Predicted binding of a nanobody to an S24 family peptidase

The target is an S24 family peptidase from Muribaculaceae, and the sequence used may be a single domain of it. This family also includes LexA, the bacterial repressor that cleaves itself.

Target sequence: CERFPVITTFPAYDFTIKIEGDSMAPDYLSGDELACRFVDDPANIKWGEPHILDTRDGVVFKIPYFGGDQIMCRSINPDGPSFLVDCADVLHVASIVGFTRQLQP

The binder is a nanobody of 117 residues, numbered, like the target, straight along its chain.

Starting nanobody, the first template: QVQLQESGGGLVQAGGSLRLSCKASGITVSSYHMTWYRQAPGKERELVALISRRGRTFTVDSVKGRFTISRDNVQNTVYLEMNNLKPEDTAVYYCNANLGTDEDNYWGQGTQVTVSS

In silico complex, binder last:
């Protein structure tokens, strides 16, 4: 795979993704660009910390909690959604190694 | 438009039971992730129980074995059966429906549950 250009102030990362929505506010805001690193071994998931989950129903940015054969996904924003994802429906997981934020349009 | 209406709250003695209902309109409860939260005075809203689109359920440890979430697809209603209630269960209970996205995330107005000793 080709790598995207590396932001020199971040740890090594595999891809970037732009956040849309407020469910991970105030820590992450709409428009933030996340630098993400794939988690190759499920044992390395840091439960309770933000992750990107690539699921059969779409890509989500949430805080995962262990639920046996399911993952409970929670938002940082108290008004944001919570939901369950079957582990069988999770294609990839990525951790957040950094982000950039534009302060002016 | 989407509306979630909670009912079934009230005052109950410790050790008692209540059944909360969340009747939905504008959505089909079996097509959404449905969640019960609660908020006690001076505390943040906290998750209580979830039921997924596929009918899988989760309850938090503090209410595990005492609270059960279920749904009735014919009545388009989600329930929270609360047994062996304790004073620390006193809170406003909220129903939520979502698809995991920020756009499709709906809240009810809440119902008060008060458990006296």
């Amino acid at each position: 795979c080709e790598r995207f250009p590396v932001i020199t102030t971040f740890p090594a990362y595999d891809f970037t993704i732009k956040i849309e929505g407020d469910s991970m506010a105030p820590d992450y805001l709409s428009g933030d660009e996340l630098a993400c690193r794939f988690v190759d071994d499920p044992a390395n998931i840091k439960w309770g910390e933000p992750h990107i989950l690539d699921t059969r129903d779409g890509v989500v940015f949430k805080i995962p909690y262990f639920g046996g054969d399911q993952i409970m996904c929670r938002s940082i924003n108290p008004d944001g959604p919570s939901f369950l994802v079957d582990c069988a429906d999770v294609l990839h997981v990525a951790s957040i190694v950094g982000f950039t934020r534009q302060l002016q349009p | 438009q989407v509306q979630l209406q909670e009912s079934g709250g009230g005052l109950v003695q410790a050790g008692g039971s209540l059944r909360l209902s969340c009747k939905a309109s504008g959505i089909t409860v079996s097509s959404y992730h449905m969640t019960w939260y609660r908020q006690a005075p001076g505390k943040e809203r906290e998750l209580v129980a979830l039921i997924s689109r596929r009918g899988r359920t989760f309850t938090v440890d503090s209410v595990k074995g005492r609270f059960t979430i279920s749904r009735d697809n014919v009545q388009n209603t989600v329930y929270l059966e609360m047994n062996n209630l304790k004073p620390e269960d006193t809170a406003v209970y909220y129903c939520n429906a979502n698809l995991g996205t920020d756009e499709d995330n709906y809240w009810g107005q809440g119902t008060q549950v008060t458990v006296s000793s």

The site combines strands with nearby loops. Met72, Phe83 and Leu84 of the target offer greasy surface, while Asp57, Asp69, Asp79 and Asp86 supply negative charge. The starting nanobody meets the greasy part with His33, Leu47, Leu50 and Phe58, and the acidic part with Arg45, Arg53, Arg54 and Arg56. Its CDR3 reaches target loops around Gly21 to Ser23 and Asp79 to Ser82. Structures and binding effects alike are computed here; however plausible, they are predictions that no experiment has tested.

1. What happens when Thr35Trp in CDR1 joins Leu50Phe and Phe58Ile in CDR2? Prediction: this round's variant is predicted to bind far more weakly, so the template stays as it is. In the template, Thr35 only grazes the target's Ser82, Leu50 rests against Leu84 and Phe58 against Met72. The model finds no trustworthy placement for the variant, so its new contacts cannot be read. One plausible reason is size: Trp is much bulkier than the Thr it replaces. The three mutations are not separated, however.

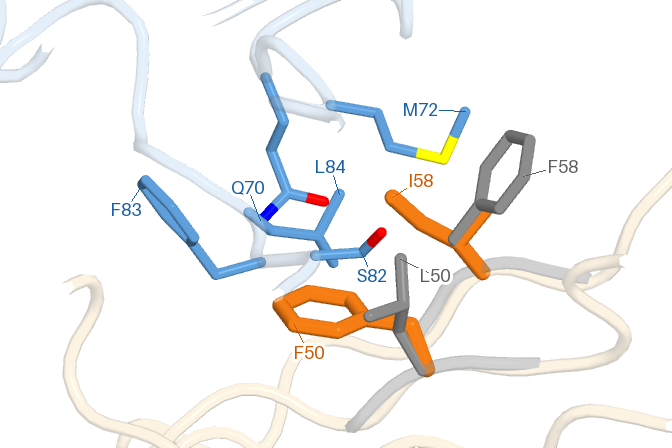
Leu50Phe and Phe58Ile laid onto the earlier design's pose, with the old side chains gray, the new ones orange, and the target's Gln70, Met72, Ser82, Phe83 and Leu84 blue. In every panel, a dashed line is a polar contact in that particular model; the description keeps to bonds found in a majority of the models.

2. Can CDR2 take Leu50Pro together with Arg56Gly? Prediction: the pair is predicted to improve binding, and both mutations enter the template. Pro50 keeps the contact with the target's Leu84 and adds Met72. Gly56 gives up Arg56's salt bridges with Asp69 and Asp86, leaving only slight contact with Gln70 and Leu84. Elsewhere, Ser52 and the backbone of Arg54 gain hydrogen bonds to Asp86, while Arg45 loses its salt bridge with Asp79. Losing so much charge pairing would not suggest a gain, and the contacts do not fully explain it.

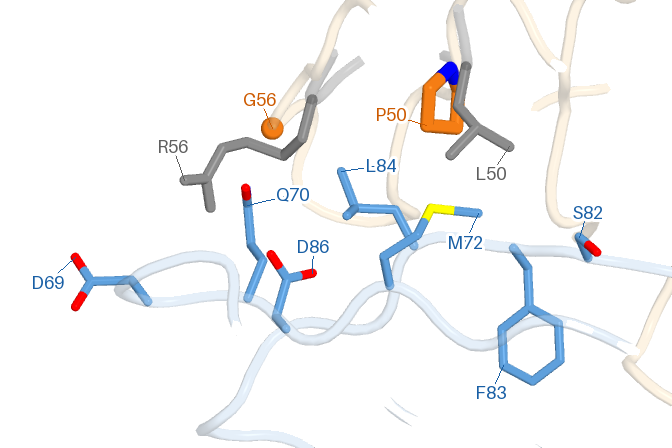
Close-up of Leu50Pro and Arg56Gly, with the target's Asp69, Gln70, Met72, Ser82, Phe83, Leu84 and Asp86.

3. What do Arg54Tyr and Phe58Leu in CDR2 do alongside Gly100Met in CDR3? Prediction: the triple variant ranks higher and becomes the template. Arg54 pairs with the target's Asp86 and Asp89 but also lies near its Arg56, a like charge. Tyr54 instead hydrogen-bonds to Arg56 and Asp57 and rests against both. Leu58 touches Met72 as well as Leu84, and Met100 reaches Asp57, Val60 and Phe83. Removing the clash of like charges may help, but the added greasy contact could matter as much, and nothing here divides the credit.

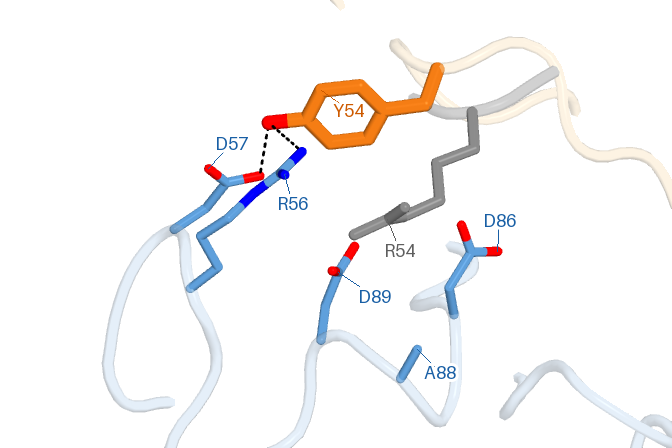
Close-up of Arg54Tyr, with the target's Arg56, Asp57, Asp86, Ala88 and Asp89.

4. What if CDR2 returns to its original residues at two positions, through Pro50Leu and Gly56Arg? Prediction: binding is predicted to stay about the same, and the template keeps Pro50 and Gly56. Leu50 covers more of the target than Pro50 does, adding Ser82 and Phe83 to Met72 and Leu84. Arg56 restores salt bridges with Asp69 and Asp86. Against this, Ser52 loses its contact with Leu84, and Leu58 loses Met72. The gains and losses may offset each other, though the contacts alone cannot show it.

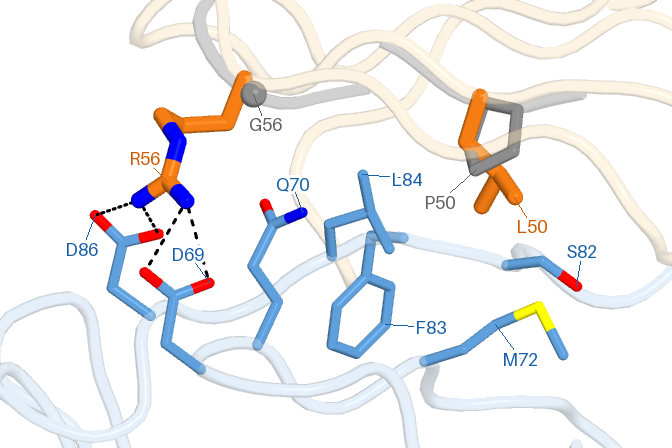
Close-up of Pro50Leu and Gly56Arg, with the target's Asp69, Gln70, Met72, Ser82, Phe83, Leu84 and Asp86.

5. How does the template respond to Ser52Phe and Leu58Ile in CDR2 with Asp102Leu in CDR3? Prediction: this combination ranks far lower, and none of it is carried forward. Ser52 and Leu58 both touch the target's Leu84, and Leu58 also meets Met72. Asp102 sits against Gly21 and hydrogen-bonds to the backbone of Asp22. The variant's modelled pose is too uncertain to show what replaces these contacts. A likely contributor is polarity, since the side chain of Leu cannot make the hydrogen bond that Asp102 makes.

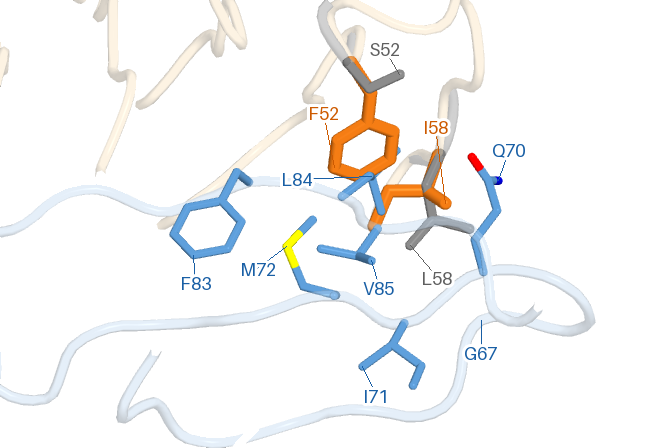
Leu58Ile and Ser52Phe laid onto the earlier design's pose, with the target's Gly67, Gln70, Ile71, Met72, Phe83, Leu84 and Val85.

6. Is there room for larger rings through Thr35Tyr in CDR1 and Leu58Phe in CDR2? Prediction: the two mutations together are predicted to impair binding severely, and the template is unchanged. Thr35 has only a light contact with the target's Ser82, whereas Leu58 lies against Met72 and Leu84. No dependable pose emerges for the variant. Crowding by Tyr at position 35 is a reasonable suspect, because Phe58 was already present in the starting design, but the pair is never split.

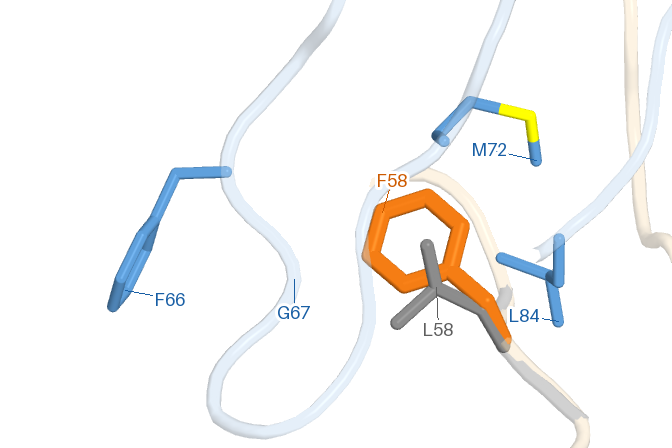
Leu58Phe laid onto the earlier design's pose, with the target's Phe66, Gly67, Met72 and Leu84.

7. What follows from Gly56Phe in CDR2 and Asn105His in CDR3? Prediction: the variant is predicted to bind far more weakly, and the template stands. Phe56 gains a firmer contact with the target's Gln70. His105 still rests against Pro81 but loses the hydrogen bond that Asn105 makes to the backbone of Asp79. That lost polar contact may explain part of the drop. Tyr37 and Asp102 gain hydrogen bonds to the backbones of Ser82 and Ser23, yet these do not rescue the prediction.

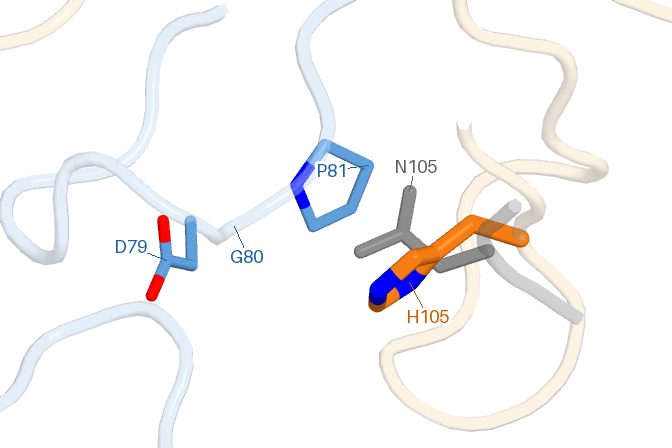
Close-up of Asn105His, with the target's Asp79, Gly80 and Pro81.

8. How do Tyr54Asn and Leu58Met in CDR2 fare with Asn105Tyr in CDR3? Prediction: the variant ranks lower, and the template holds. Asn54 exchanges Tyr54's contacts with the target's Arg56 and Asp57 for a hydrogen bond to Asp86. Met58 keeps Met72 and Leu84 and adds Gly67, so position 58 shows no obvious loss. Tyr105 retains Pro81 but not the hydrogen bond to the backbone of Asp79. As a tentative reading, that missing bond outweighs new ones from Tyr37 to the backbones of Gly80 and Ser82.

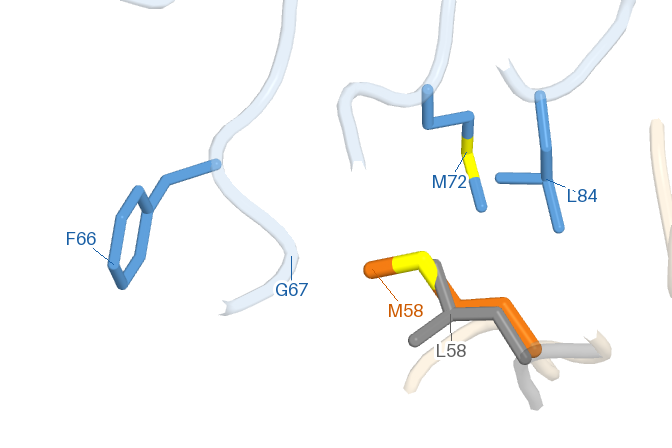
Close-up of Leu58Met, with the target's Phe66, Gly67, Met72 and Leu84.

9. Do Thr35Asn in CDR1, Arg53Lys in CDR2 and Thr101Leu in CDR3 alter the outcome? Prediction: hardly at all; the variant is predicted to bind about as well as the template, which is kept. Asn35 forms a hydrogen bond to the backbone of the target's Ser82, where Thr35 has only slight contact. Lys53 forms a salt bridge with Asp57, which Arg53 merely brushes in this template. Leu101 touches Pro81 as lightly as Thr101 does. The contacts do not explain why these apparent gains bring no predicted benefit.

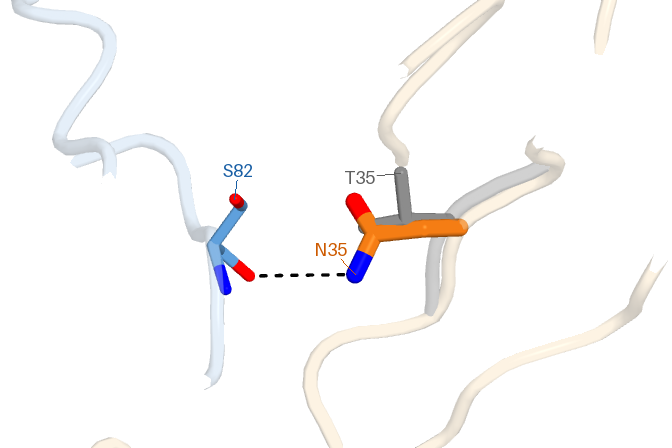
Close-up of Thr35Asn, with the target's Ser82.

10. What becomes of the interface with Pro50Thr and Leu58Tyr in CDR2 and Asn98Asp in CDR3? Prediction: this trio is predicted to impair binding greatly, and the template remains in place. Pro50 and Leu58 both rest against the target's Met72 and Leu84. Asn98 lies against Pro81 and hydrogen-bonds to the backbone of Ser82. The variant cannot be placed reliably, so the fate of each contact is unknown. Asp98 would add negative charge to a site already rich in acids, which may count against it.

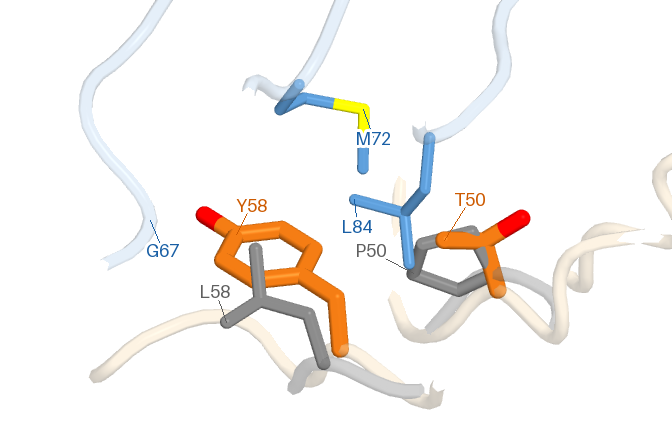
Leu58Tyr and Pro50Thr laid onto the earlier design's pose, with the target's Gly67, Met72 and Leu84.

11. What does the template gain or lose from Pro50Leu and Gly56Lys in CDR2 with Thr101Asn in CDR3? Prediction: the variant is predicted to bind more tightly, and all three mutations join the template. Leu50 spreads over the target's Met72, Ser82, Phe83 and Leu84. Lys56 forms a salt bridge with Asp86 and lies against Gln70, where Gly56 offers little. Asn101 contacts Pro81 only slightly, as Thr101 does. Opposite charge at position 56 is a sensible partial reason. Yet Leu50 with Arg56 made no difference in round 4, and whether Lys56 or Asn101 accounts for the contrast is not isolated.

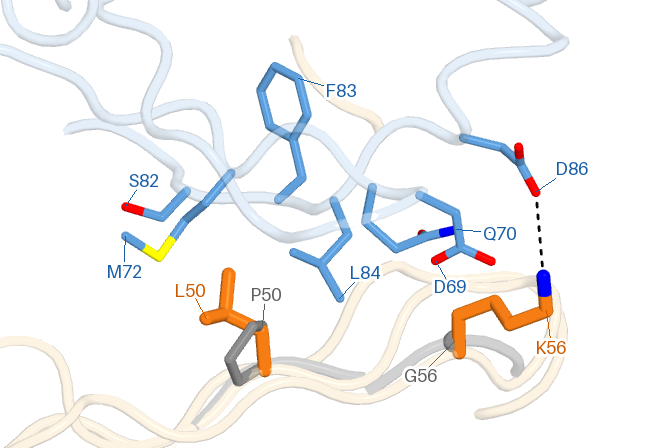
Close-up of Pro50Leu and Gly56Lys, with the target's Asp69, Gln70, Met72, Ser82, Phe83, Leu84 and Asp86.

12. Can CDR2 accept Tyr54Ser, Lys56Arg and Leu58Phe at once? Prediction: the combination ranks far lower, and the template keeps Tyr54, Lys56 and Leu58. Ser54 loses the hydrogen bond and the close contact Tyr54 makes with the target's Asp57, retaining only a faint touch on Asp86. Arg56 actually adds a salt bridge with Asp69 to the one with Asp86, and Phe58 contacts Met72 and Leu84. The small size of Ser54 is the clearest apparent weakness, though its share of the drop is unproven.

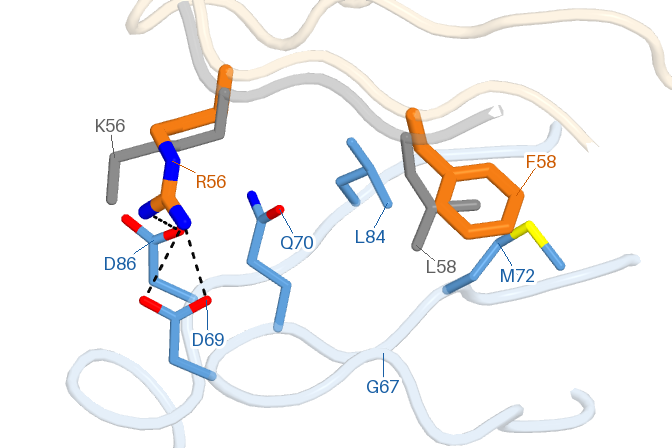
Close-up of Lys56Arg and Leu58Phe, with the target's Gly67, Asp69, Gln70, Met72, Leu84 and Asp86.

13. What is the effect of Thr57Val and Leu58Tyr in CDR2 with Asn101Gln in CDR3? Prediction: the three mutations together are predicted to weaken binding greatly, so the template is retained. Val57 loses even the slight touch Thr57 has on the target's Leu84. Tyr58 gives up Gly67 but gains Met72, and Gln101 forms a hydrogen bond to the backbone of Val59. Meanwhile, the unmutated Lys56 loses its salt bridge with Asp86. That lost charge pairing may contribute, but the contacts do not account for so large a fall.

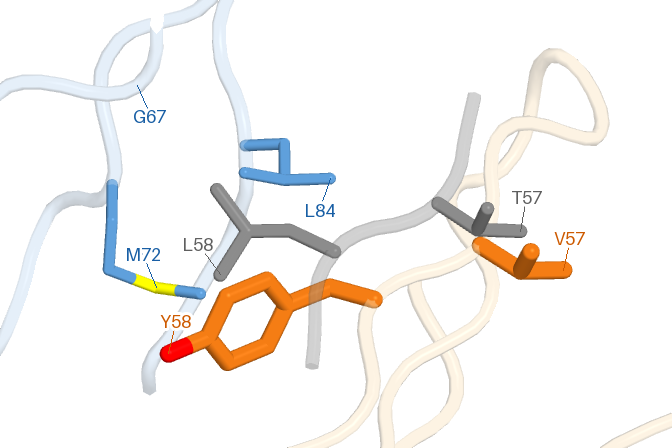
Close-up of Leu58Tyr and Thr57Val, with the target's Gly67, Met72 and Leu84.

14. How do Ser52Lys in CDR2 and Asp102Glu in CDR3 work together? Prediction: the pair is predicted to bind far more weakly, and neither mutation is kept. Lys52 makes a new salt bridge with the target's Asp57. Glu102 still touches Gly21 and hydrogen-bonds to Ser23, but it loses the bond to the backbone of Asp22. The whole pose shifts, costing His33 its contact with Phe83 and Arg45 its salt bridge with Asp79. The longer side chain of Glu may fit less well, though Lys52 could equally be involved.

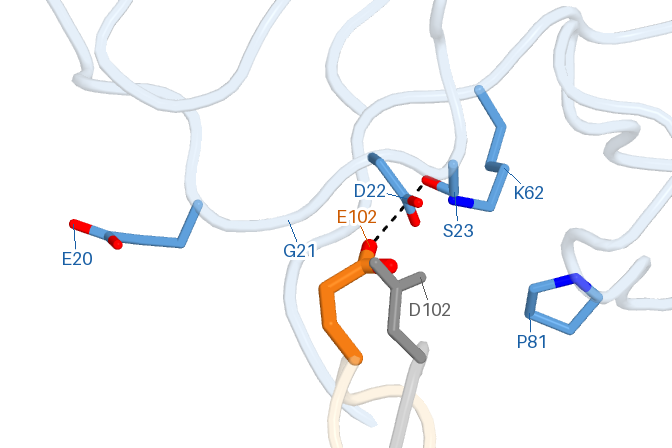
Close-up of Asp102Glu, with the target's Glu20, Gly21, Asp22, Ser23, Lys62 and Pro81.

15. What if only Leu58Phe in CDR2 and Asn98Asp in CDR3 are made? Prediction: the double variant ranks far lower, leaving the template untouched. Leu58 rests against the target's Gly67 and Leu84, and Asn98 combines contact with Pro81 and a hydrogen bond to the backbone of Ser82. The model offers no placement firm enough to compare. Added negative charge at position 98 is again a plausible cause, but Phe58 changes at the same time.

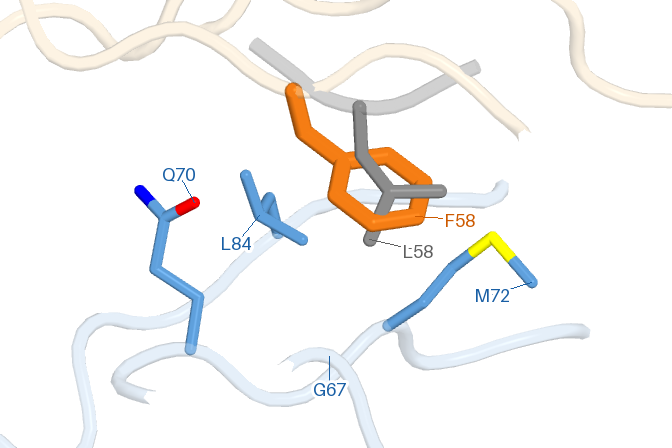
Close-up of Leu58Phe, with the target's Gly67, Gln70, Met72 and Leu84.

16. Where do Tyr54Trp and Leu58Glu in CDR2 lead when combined with Asn98Asp in CDR3? Prediction: to a far weaker predicted binder, and the template is not replaced. Tyr54 hydrogen-bonds to the target's Asp57 and rests against it, Leu58 covers Gly67 and Leu84, and Asn98 engages Pro81 and Ser82. The variant's position on the target is unresolved. Glu58 would put a charge where Leu58 meets greasy Leu84, a probable mismatch, although the three mutations cannot be judged separately.

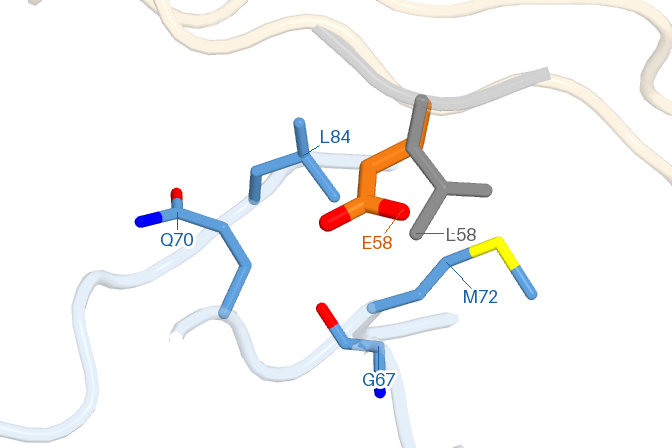
Leu58Glu laid onto the earlier design's pose, with the target's Gly67, Gln70, Met72 and Leu84.

The best design overall is the template formed in round 11. It ranks far higher than the starting nanobody in the predictions and differs from it by Arg54Tyr, Arg56Lys, Phe58Leu, Gly100Met and Thr101Asn; position 50 is Leu again.

Final nanobody: QVQLQESGGGLVQAGGSLRLSCKASGITVSSYHMTWYRQAPGKERELVALISRYGKTLTVDSVKGRFTISRDNVQNTVYLEMNNLKPEDTAVYYCNANLMNDEDNYWGQGTQVTVSS

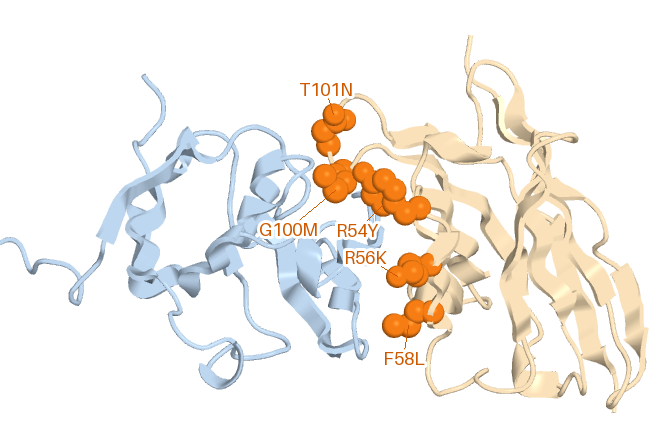
The whole final complex, with the target pale blue, the binder pale orange, and the side chains that differ from the start shown as orange spheres.

What does this target want from a binder? The predictions favor greasy side chains facing Met72, Phe83 and Leu84: Leu50 and Leu58 in CDR2, with Met100 in CDR3 reaching Val60 and Phe83. Pro50 also served in an earlier template. Every replacement of Leu58 fell in a losing set, except that none was tested alone, and Phe58 was workable at the start.

Near Asp57, Tyr54 is favored; the sets carrying Asn, Ser or Trp there all rank lower. Facing Asp86, Lys56 suits the negative charge, but Gly56 and Arg56 also appear in well-ranked designs, so a positive charge looks helpful rather than essential.

In CDR3, the predictions favor keeping Asn98, Asp102 and Asn105, whose side chains hydrogen-bond to the target's loops. Asn98Asp appears in three badly ranked sets, and the changes tried at 102 and 105 all accompany losses. Large rings at position 35 and Phe or Lys at position 52 are also best avoided, with the same caution about their companions. Arg45, which pairs with Asp79, and His33, which meets Phe83, were never mutated; their value is inferred from contacts alone.